# Reading a nanobody interface on Enterocin A Immunity

A lone tyrosine sits among leucines and charged side chains at a largely helical site on the target, Enterocin A Immunity. The binder is a nanobody. All structures and outcomes here come from prediction, and none from experiment.

Target sequence: MNKFKKDTLLPILYDLALDETTQEDERKIIIDAKNRLETGEDFLTTVSKLKGGLMIVSADHILTENVLKLYSELLRQYPKRDIFGLPGGFIV

Starting nanobody: QVQLQESGGGLVQAGGSLRLSCAASGSVGIFQLAGWYRQAPGKQREFVAISIGRSILYAGSVKGRFTISRDNAKNTVYLQMNSLEPEDTAVYYCNVVVDGEDYWGQGTQVTVSA

Computed backbone of the complex, before any changes:
């Protein structure tokens, strides 16, 4: 299974942002990540922020199926948190 | 430094049930992801069920028949498989992500006879 890269992740984010089933708070996180990649932000930093945003949403709501699929692949393919991660009481 | 041990596979008639277990040992932290995958001969490994927090995803072919669950006290992930069909025949693999590391079990064979 191939790891996501900018050219394979960006189309997925685009599709999810346009998907009518995507919940509003999920869509915000998806669009933010899409915009970061489009403006040239570092790929691994974007993935870390995307995982963090989806983790927060998942604590409040059950994720929609397509967003959950993306999130699960991100966790499996990029399991390590970067050093910008959320020390203290947020992520353990 | 997490070891996974799967059990519960075997031979069962169509319509039957099996419960797979995946026991994690070692330096087990919080499961960021727990899941089951399967691979039939000559096919690619495919997802069956994934659990992240309270969110659960099933493959369409198993939805309504299979249930993923966890026992955090035993660091064990389960797959309850009901109404088994011959096309469910595969090697089933446990997968977890713990402390930023991806782990896989060695697989357990499930064979469903007509």
């Amino acid at each position: 299974m191939n790891k996501f890269k900018k050219d394979t992740l960006l189309p997925i984010l685009y599709d999810l942002a346009l998907d009518e089933t995507t919940q509003e708070d999920e869509r915000k996180i998806i669009i933010d990540a899409k915009n970061r990649l489009e403006t040239g932000e570092d790929f691994l930093t974007t993935v870390s922020k995307l995982k963090g945003g989806l983790m927060i949403v998942s604590a409040d709501h059950i994720l929609t199926e397509n967003v959950l699929k993306l999130y699960s692949e991100l966790l499996r393919q990029y399991p390590k948190r970067d050093i910008f991660g959320l020390p203290g009481g947020f992520i353990v | 430094q997490v070891q996974l041990q799967e059990s519960g596979g075997g031979l069962v008639q169509a319509g039957g049930s099996l419960r797979l277990s995946c026991a994690a040992s070692g330096s087990v932290g919080i499961f960021q992801l727990a899941g089951w995958y399967r691979q039939a001969p000559g096919k690619q490994r495919e997802f069956v069920a994934i659990s992240i927090g309270r969110s659960i995803l099933y493959a369409g072919s198993v939805k309504g028949r299979f249930t993923i669950s966890r026992d955090n006290a035993k660091n064990t992930v389960y797959l309850q498989m009901n109404s088994l069909e011959p096309e469910d025949t595969a090697v089933y693999y446990c997968n977890v992500v713990v402390d930023g590391e991806d782990y896989w079990g060695q697989g357990t064979q499930v064979t469903v006879s007509a």

Numbering is sequential along each chain, not by an antibody scheme. Target residues are labelled as such; all others belong to the nanobody.

Initially, Leu33 in CDR1 and Ile50, Ile52 and Leu57 in CDR2 cover the helix bearing target Tyr71. Ser55 hydrogen-bonds to the backbone of target Leu63, while framework Lys63 and CDR3 Glu101 form salt bridges with target Glu65 and Lys80, respectively. Each candidate modifies the incumbent, the best design so far, and is compared with it.

## Candidate 1

Would you expect Gln32Ser/Val97Tyr/Asp102Trp to help the nanobody engage the target?

Result: No, it should hinder engagement. The original residues only graze the target around Leu75, Arg76 and Pro79. Two new aromatic rings may crowd CDR3, but no reliable pose emerges to show this.

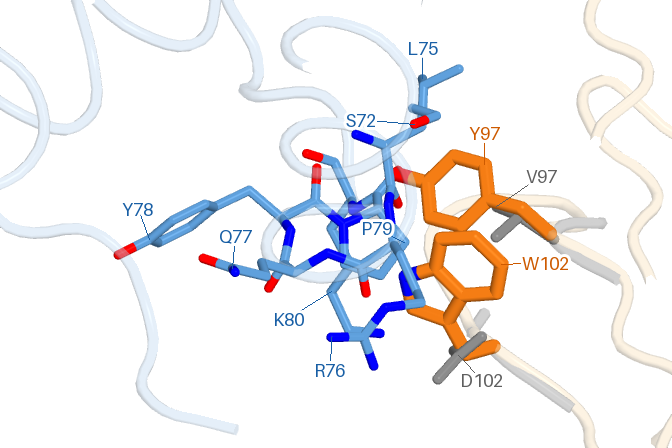
Val97Tyr/Asp102Trp, overlaid on the earlier pose near target Leu75, Arg76 and Pro79, with old side chains gray, new ones orange and target residues blue. Only one of the repeated predictions is pictured each time, with dashes for its possible hydrogen bonds; the discussion ignores those that don't recur across predictions.

## Candidate 2

What is your best estimate of how Gln32Phe/Ile56Val/Val97Ile affects binding?

Result: It weakens binding, by this estimate. Gln32 and Val97 skim target Leu75, and Ile56 skims target Leu68. The replacements are all hydrophobic, yet the docking becomes uncertain, leaving the cause unclear.

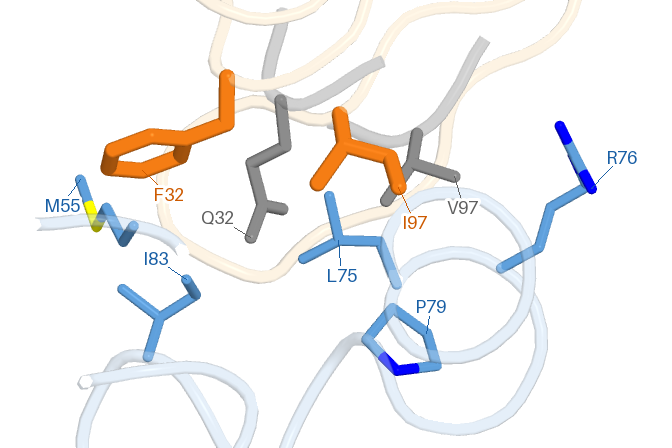
Gln32Phe/Val97Ile near target Met55, Leu75 and Pro79.

## Candidate 3

Is binding gained or reduced with Ile30Val/Leu57His/Asn95Gln?

Result: Reduced, the model predicts. Ile30 has no steady contact and Asn95 only brushes target Arg76, but Leu57 lies against target Glu65, Leu68 and Lys69. Polar histidine may fit there less well, though no dependable pose confirms it.

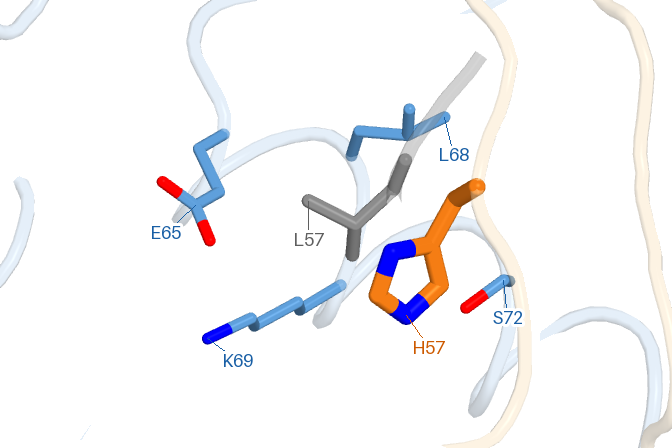
Leu57His beside target Glu65, Leu68 and Lys69.

## Candidate 4

Should Gly100Asp help engagement?

Result: Yes, it is predicted to help. Glycine hardly reaches target Pro79 and Lys80. Aspartate forms a salt bridge with target Lys51, rests against target Lys80 and hydrogen-bonds to its backbone, so an acid appears to suit this basic patch.

Val97 settles against target Leu75 and Glu101 against target Arg81, while Ile52 loses target Leu75 and Leu57 loses target Leu68. This becomes the incumbent.

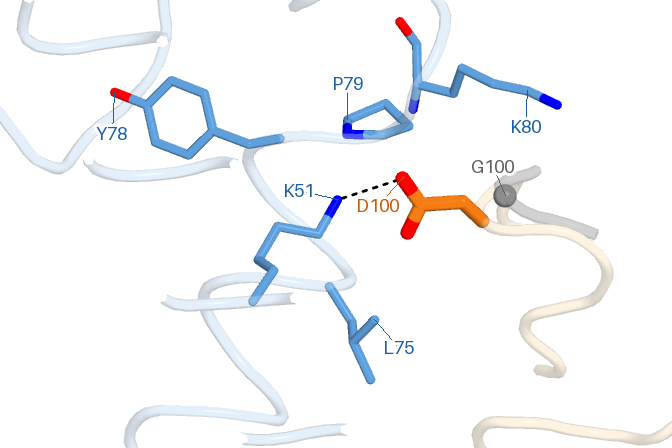
Gly100Asp near target Lys51 and Lys80, with the old binder overlaid on the new pose.

## Candidate 5

Does Arg54Lys strengthen, weaken or preserve binding?

Result: It weakens predicted binding. Arg54 in CDR2 brushes target Asp60, His61 and Ile62; lysine keeps the charge but grazes only the last. In CDR3, Asp99 loses its salt bridge to target Lys80 and Glu101 its packing against target Arg81. These distant losses have no obvious local explanation.

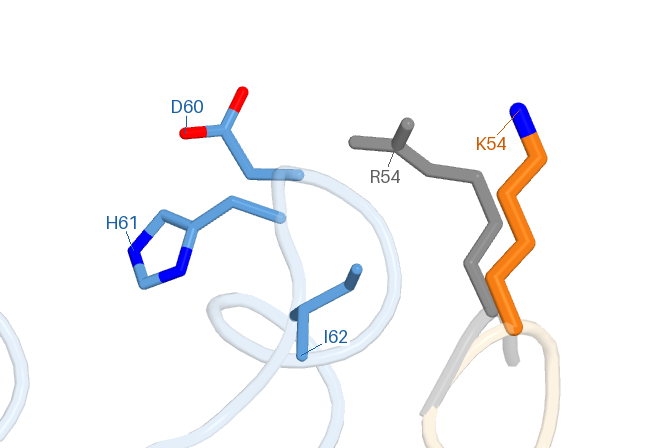
Arg54Lys beside target Asp60, His61 and Ile62.

## Candidate 6

Is binding gained or reduced with Ile52Leu/Asp99Asn?

Result: Reduced, in the prediction. Leu52 retains target Leu68 and Tyr71 but loses target Ser72, and neutral Asn99 gives up the salt bridge to target Lys80. Either loss could outweigh a new contact between Trp104 and target Arg76.

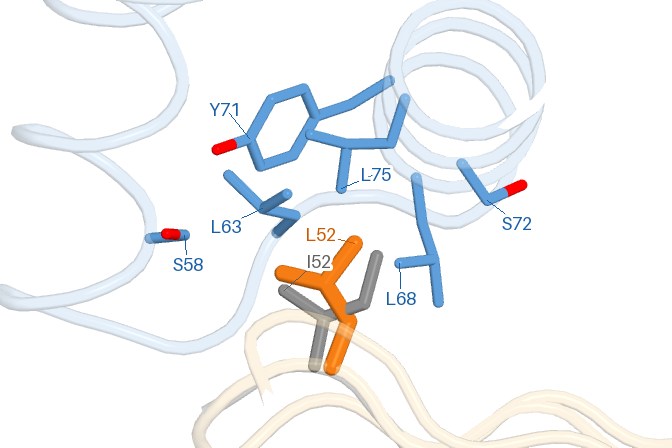
Ile52Leu among target Leu68, Tyr71 and Ser72.

## Candidate 7

Would you expect Arg54Gln/Val97Ile/Asp99Tyr to help?

Result: No, it should hinder engagement severely, and no credible pose remains. Position 54 loses its charge, position 97 grows against target Leu75, and Tyr99 cannot form a salt bridge with target Lys80. Their shares of the damage are unknown.

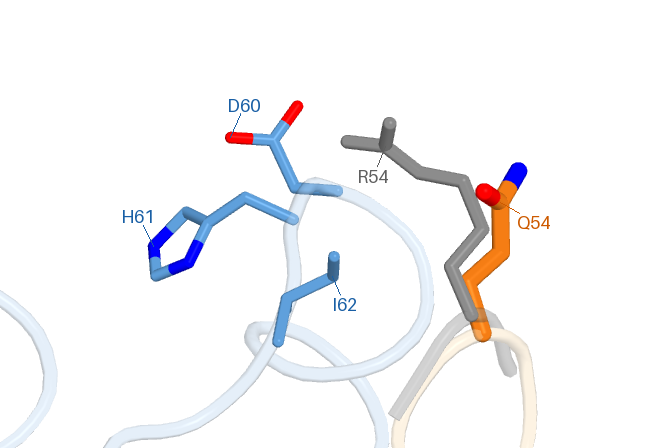
Arg54Gln near target Asp60, His61 and Ile62.

## Candidate 8

How would you estimate the effect of Ser55Trp/Leu57Glu/Asp100Trp?

Result: It greatly weakens binding, by this estimate. Bulky rings replace the residues bonding to target Leu63, Lys51 and Lys80, and Glu57 brings negative charge near target Glu65. Any of these might explain why the model cannot place the nanobody reliably.

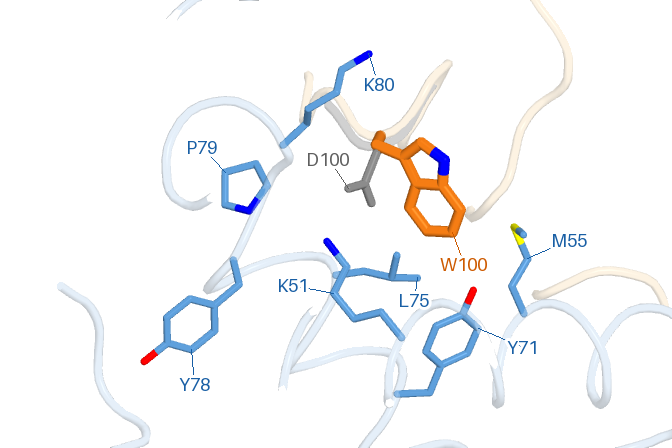
Asp100Trp, overlaid on the earlier pose near target Lys51 and Lys80.

## Candidate 9

Is binding gained or reduced with Ser55Asn/Asp100Arg/Asp102Tyr?

Result: Sharply reduced, the model predicts, with no settled pose. The mutations remove acids paired with target Lys51 and Arg81 and enlarge the residue beside target Leu63. Arg100 may also be repelled by the basic patch.

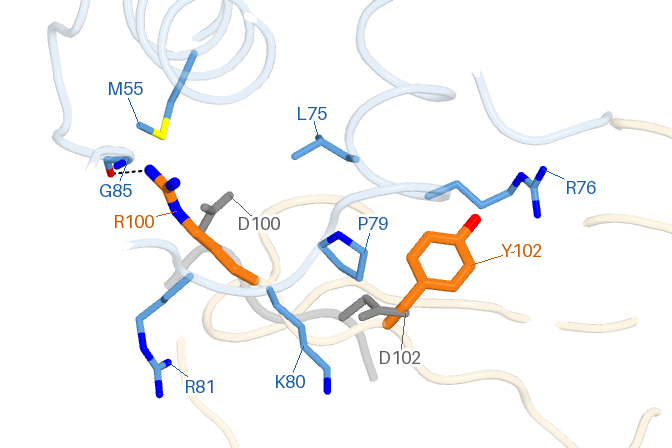
Asp100Arg/Asp102Tyr near target Arg76, Lys80 and Arg81.

## Candidate 10

Should Leu33Asn/Asp100Gln help engagement?

Result: No, it is expected to hinder it. Asn33 trades packing against target Ser72 and Leu75 for a hydrogen bond to target Tyr71. Gln100 keeps a backbone hydrogen bond with target Lys80 but loses the salt bridge.

The nanobody shifts: Gln32 meets target Met55, and Tyr37 and Phe47 reach target Ser72. These contacts apparently fail to compensate, as Ile52 leaves target Leu68 and Ser72, and Val97 leaves target Leu75.

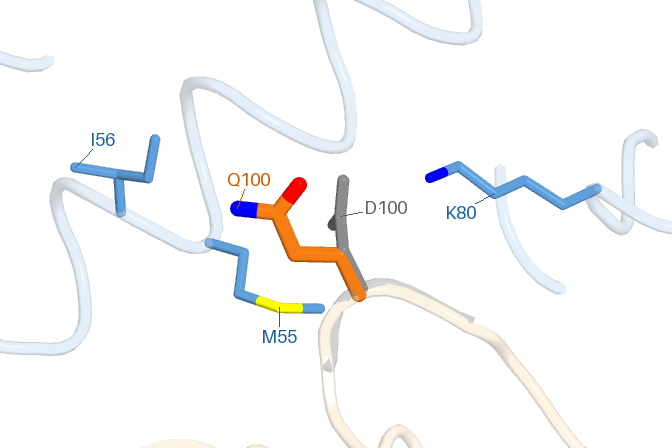
Asp100Gln near target Met55 and Lys80, with the old binder overlaid on the new pose.

## Candidate 11

Does Ser55Ile strengthen, weaken or preserve binding?

Result: It greatly weakens predicted binding. Serine touches target Leu68 and hydrogen-bonds to the backbone of target Leu63. Isoleucine has no hydroxyl and adds branched bulk, which may be why this single mutation leaves the docking unresolved.

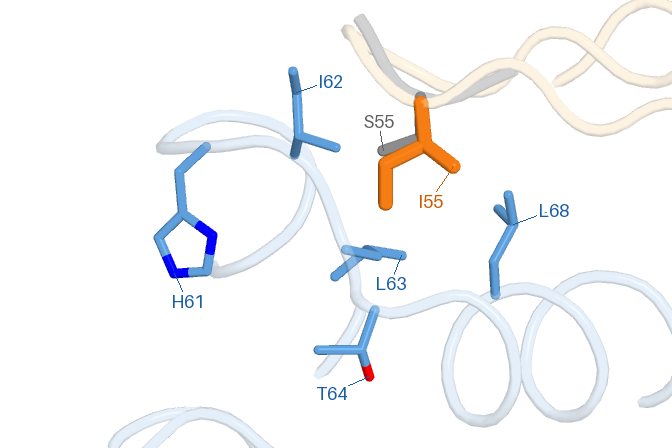
Ser55Ile, overlaid on the earlier pose near target Leu63 and Leu68.

## Candidate 12

Is binding gained or reduced with Ser55Tyr?

Result: Heavily reduced, by prediction, with no trustworthy pose. Tyrosine has a hydroxyl, but at the far end of a large ring. The space beside target Leu63 and Leu68 probably needs something compact.

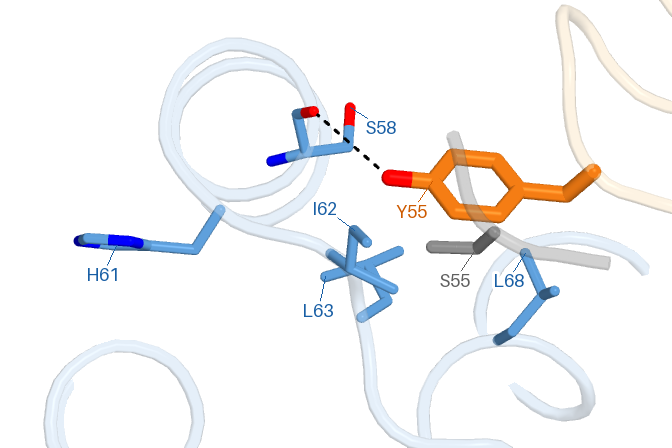
Ser55Tyr near target Ile62, Leu63 and Leu68.

## Candidate 13

Would you expect Leu33Phe/Ile50Leu/Arg54Gln to help?

Result: No, it should hinder engagement badly. Leu33 and Ile50 both lie against target Ser72, and both change shape as position 54 loses its charge near target Asp60. Without a convincing pose, no one mutation can be blamed.

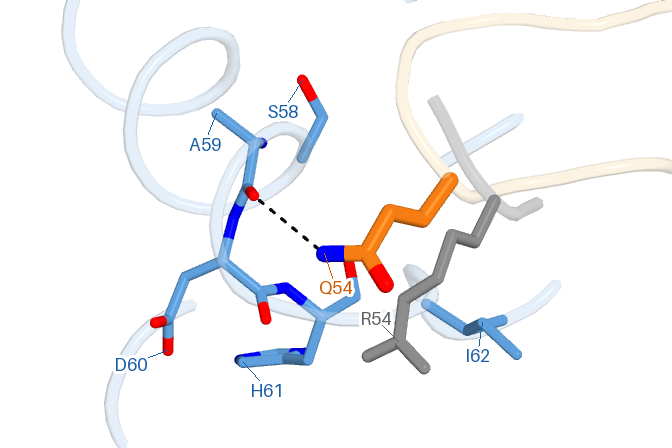
Arg54Gln beside target Asp60, His61 and Ile62.

## Candidate 14

What is your best estimate for Gly53Ala/Arg54Lys/Asp102Asn?

Result: It strengthens binding, by this estimate. Ala53 presses against target Ser58, which glycine only skimmed. Lys54 lies along target Ala59, Asp60 and His61, hydrogen-bonding to the backbones of the first two. Asn102 exchanges a salt bridge with target Arg81 for packing against target Arg76.

Ile52 regains target Leu75. Asp100 switches its salt bridge from target Lys51 to Arg81 and loses its backbone-to-backbone bond with target Lys80, while Asp99 loses its salt bridge. Since Arg54Lys alone fared worse, its value seems to depend on its companions. All three are carried forward.

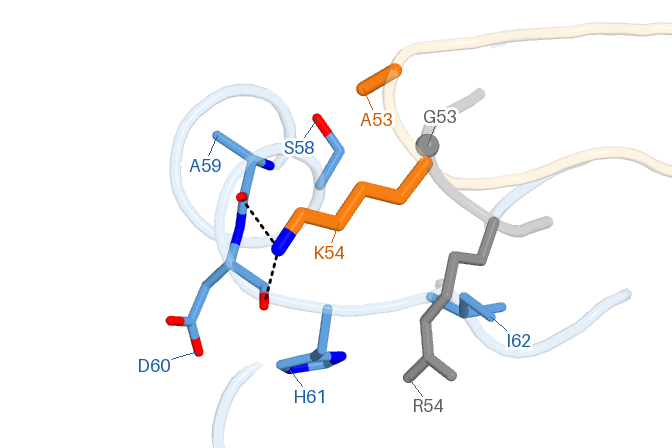
Gly53Ala/Arg54Lys beside target Ser58, Ala59, Asp60 and His61.

## Candidate 15

Is binding gained or reduced with Ser55Asn/Asn102Asp?

Result: Greatly reduced, the model predicts. Asn55 keeps the hydrogen bond to target Leu63 and touches more of that loop, but Ala53 loses target Ser58 and Lys54 loses its bonds to the target backbone. The larger residue may displace its neighbours. Asp102 also loosens contact with target Arg76, so the blame may be shared.

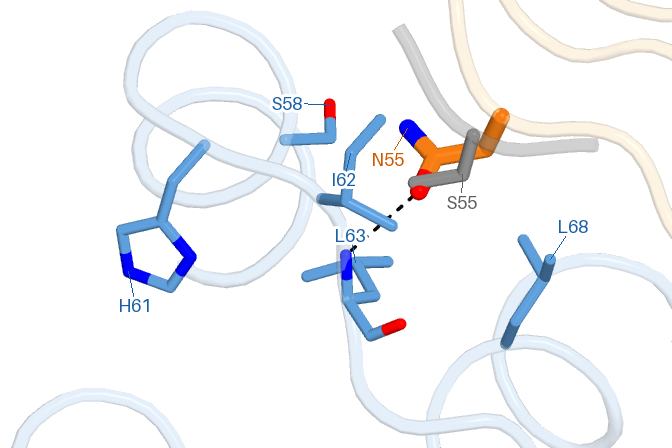
Ser55Asn among target Ile62, Leu63 and Leu68.

## Candidate 16

Should Ser55Arg/Asn95Pro/Val97Ile help engagement?

Result: No, it is predicted to hinder it greatly, and the placement becomes unreliable. Arginine may be too long for serine's spot beside target Leu63. Proline could also distort the base of CDR3 near target Arg76, while Ile97 adds bulk by target Leu75.

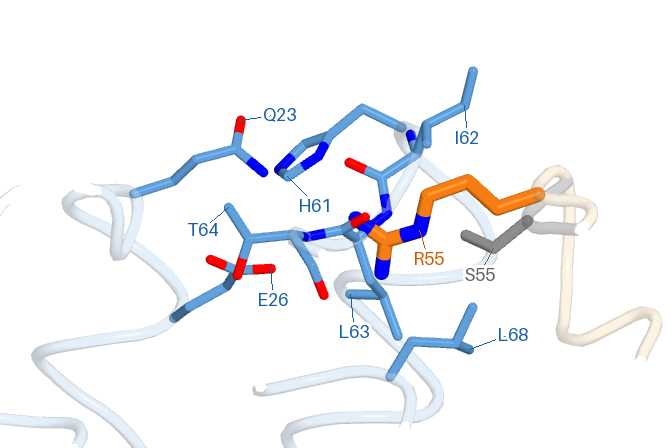
Ser55Arg, overlaid on the earlier pose near target Ile62, Leu63 and Leu68.

## Candidate 17

Does Leu33Gln/Asp100Asn strengthen, weaken or preserve binding?

Result: It weakens predicted binding by a wide margin, leaving no secure pose. Polar glutamine replaces the leucine against target Ser72 and Leu75, and asparagine cannot keep the salt bridge to target Arg81. As in candidate 10, both positions change together, so their effects cannot be separated.

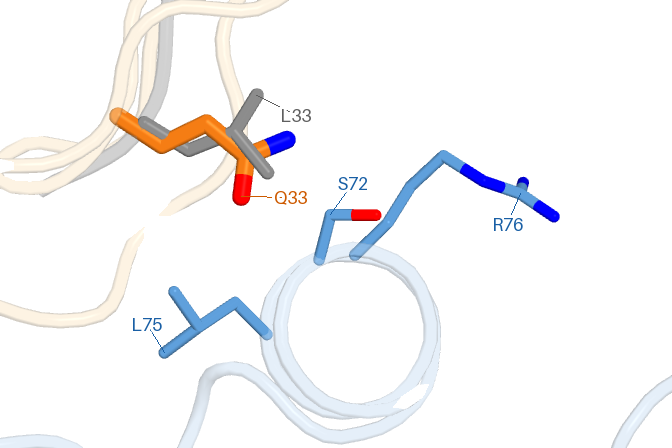
Leu33Gln near target Ser72, Leu75 and Arg76.

## Candidate 18

Is binding gained or reduced with Ile50Asn/Ser55Ile/Asn102Asp?

Result: Steeply reduced, in the prediction, with the docking again uncertain. Ser55Ile was already damaging alone. Added polarity against target Ser72 at position 50, and added charge by target Arg76 at position 102, cannot be judged separately.

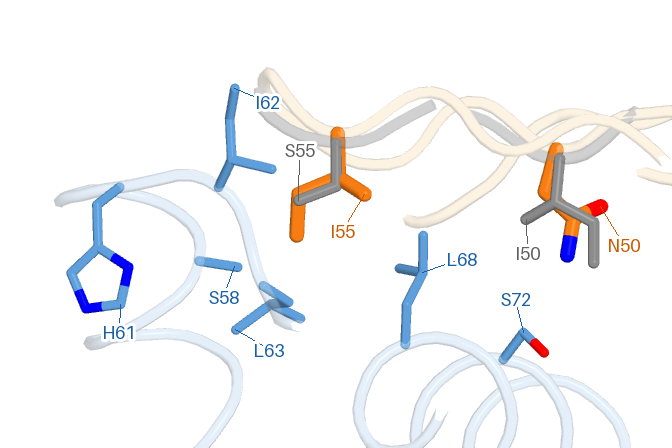
Ile50Asn/Ser55Ile, overlaid on the earlier pose near target Leu63, Leu68 and Ser72.

## Candidate 19

Would you expect Gln32Ile/Ile50Leu to help?

Result: Yes, it should help. Ile32 rests against target Leu75, which glutamine only brushed, and Leu50 moves its contact from target Ser72 to Leu68. Pairing aliphatic side chains with these leucines plausibly outweighs Trp104's lost contact with target Arg76, though neither mutation is tested alone. Both are kept.

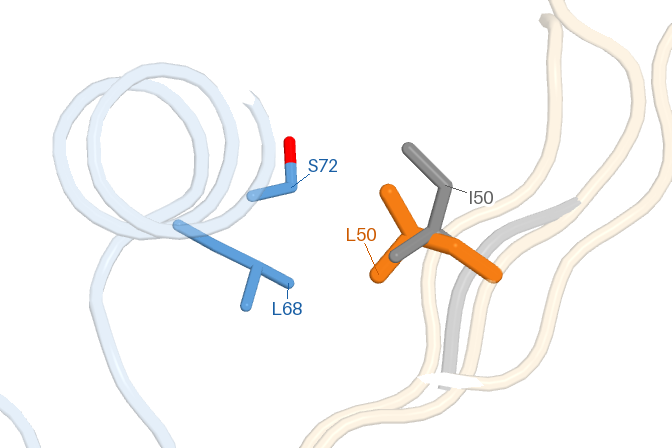
Ile50Leu beside target Leu68 and Ser72.

## The resulting design

Candidate 19 is the best overall, carrying Gln32Ile/Ile50Leu/Gly53Ala/Arg54Lys/Gly100Asp/Asp102Asn. It is predicted to bind far better than the starting nanobody, with a confidently modelled interface.

Final sequence: QVQLQESGGGLVQAGGSLRLSCAASGSVGIFILAGWYRQAPGKQREFVALSIAKSILYAGSVKGRFTISRDNAKNTVYLQMNSLEPEDTAVYYCNVVVDDENYWGQGTQVTVSA

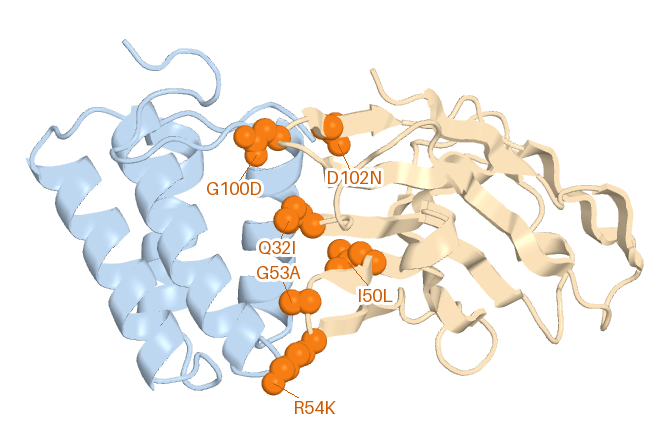
The final complex, with the target pale blue, the binder pale orange and side chains that differ from the start as orange spheres.

## What this target wants

The predictions favor aliphatic side chains over the helix carrying target Leu68, Tyr71, Ser72 and Leu75, supplied by Ile32, Leu33, Leu50, Ile52 and Val97. Leu57 extends this cover to target Glu65 and Lys69. Polar replacements at 33, 50 and 57 appear only in losing combinations, as do aromatics at 32, 33 and 97.

Along the target stretch from Ser58 to Leu63, they favor small side chains and hydrogen bonds to the target backbone: Ala53, Lys54 in this combination, and above all Ser55. Every candidate enlarging position 55 fares far worse, even when its hydrogen bond survives.

Near target Lys80 and Arg81, they favor acids. Gly100Asp is the only gain isolated to one mutation, although in the final model Asp100 simply rests against target Lys80 while Glu101 forms the salt bridge. Target Arg76 is met by neutral polar residues, with Tyr37 and Asn95 hydrogen-bonding to it and Asn102 alongside. Above all, the predictions argue against adding bulk at 55 or stripping the acids from the tip of CDR3.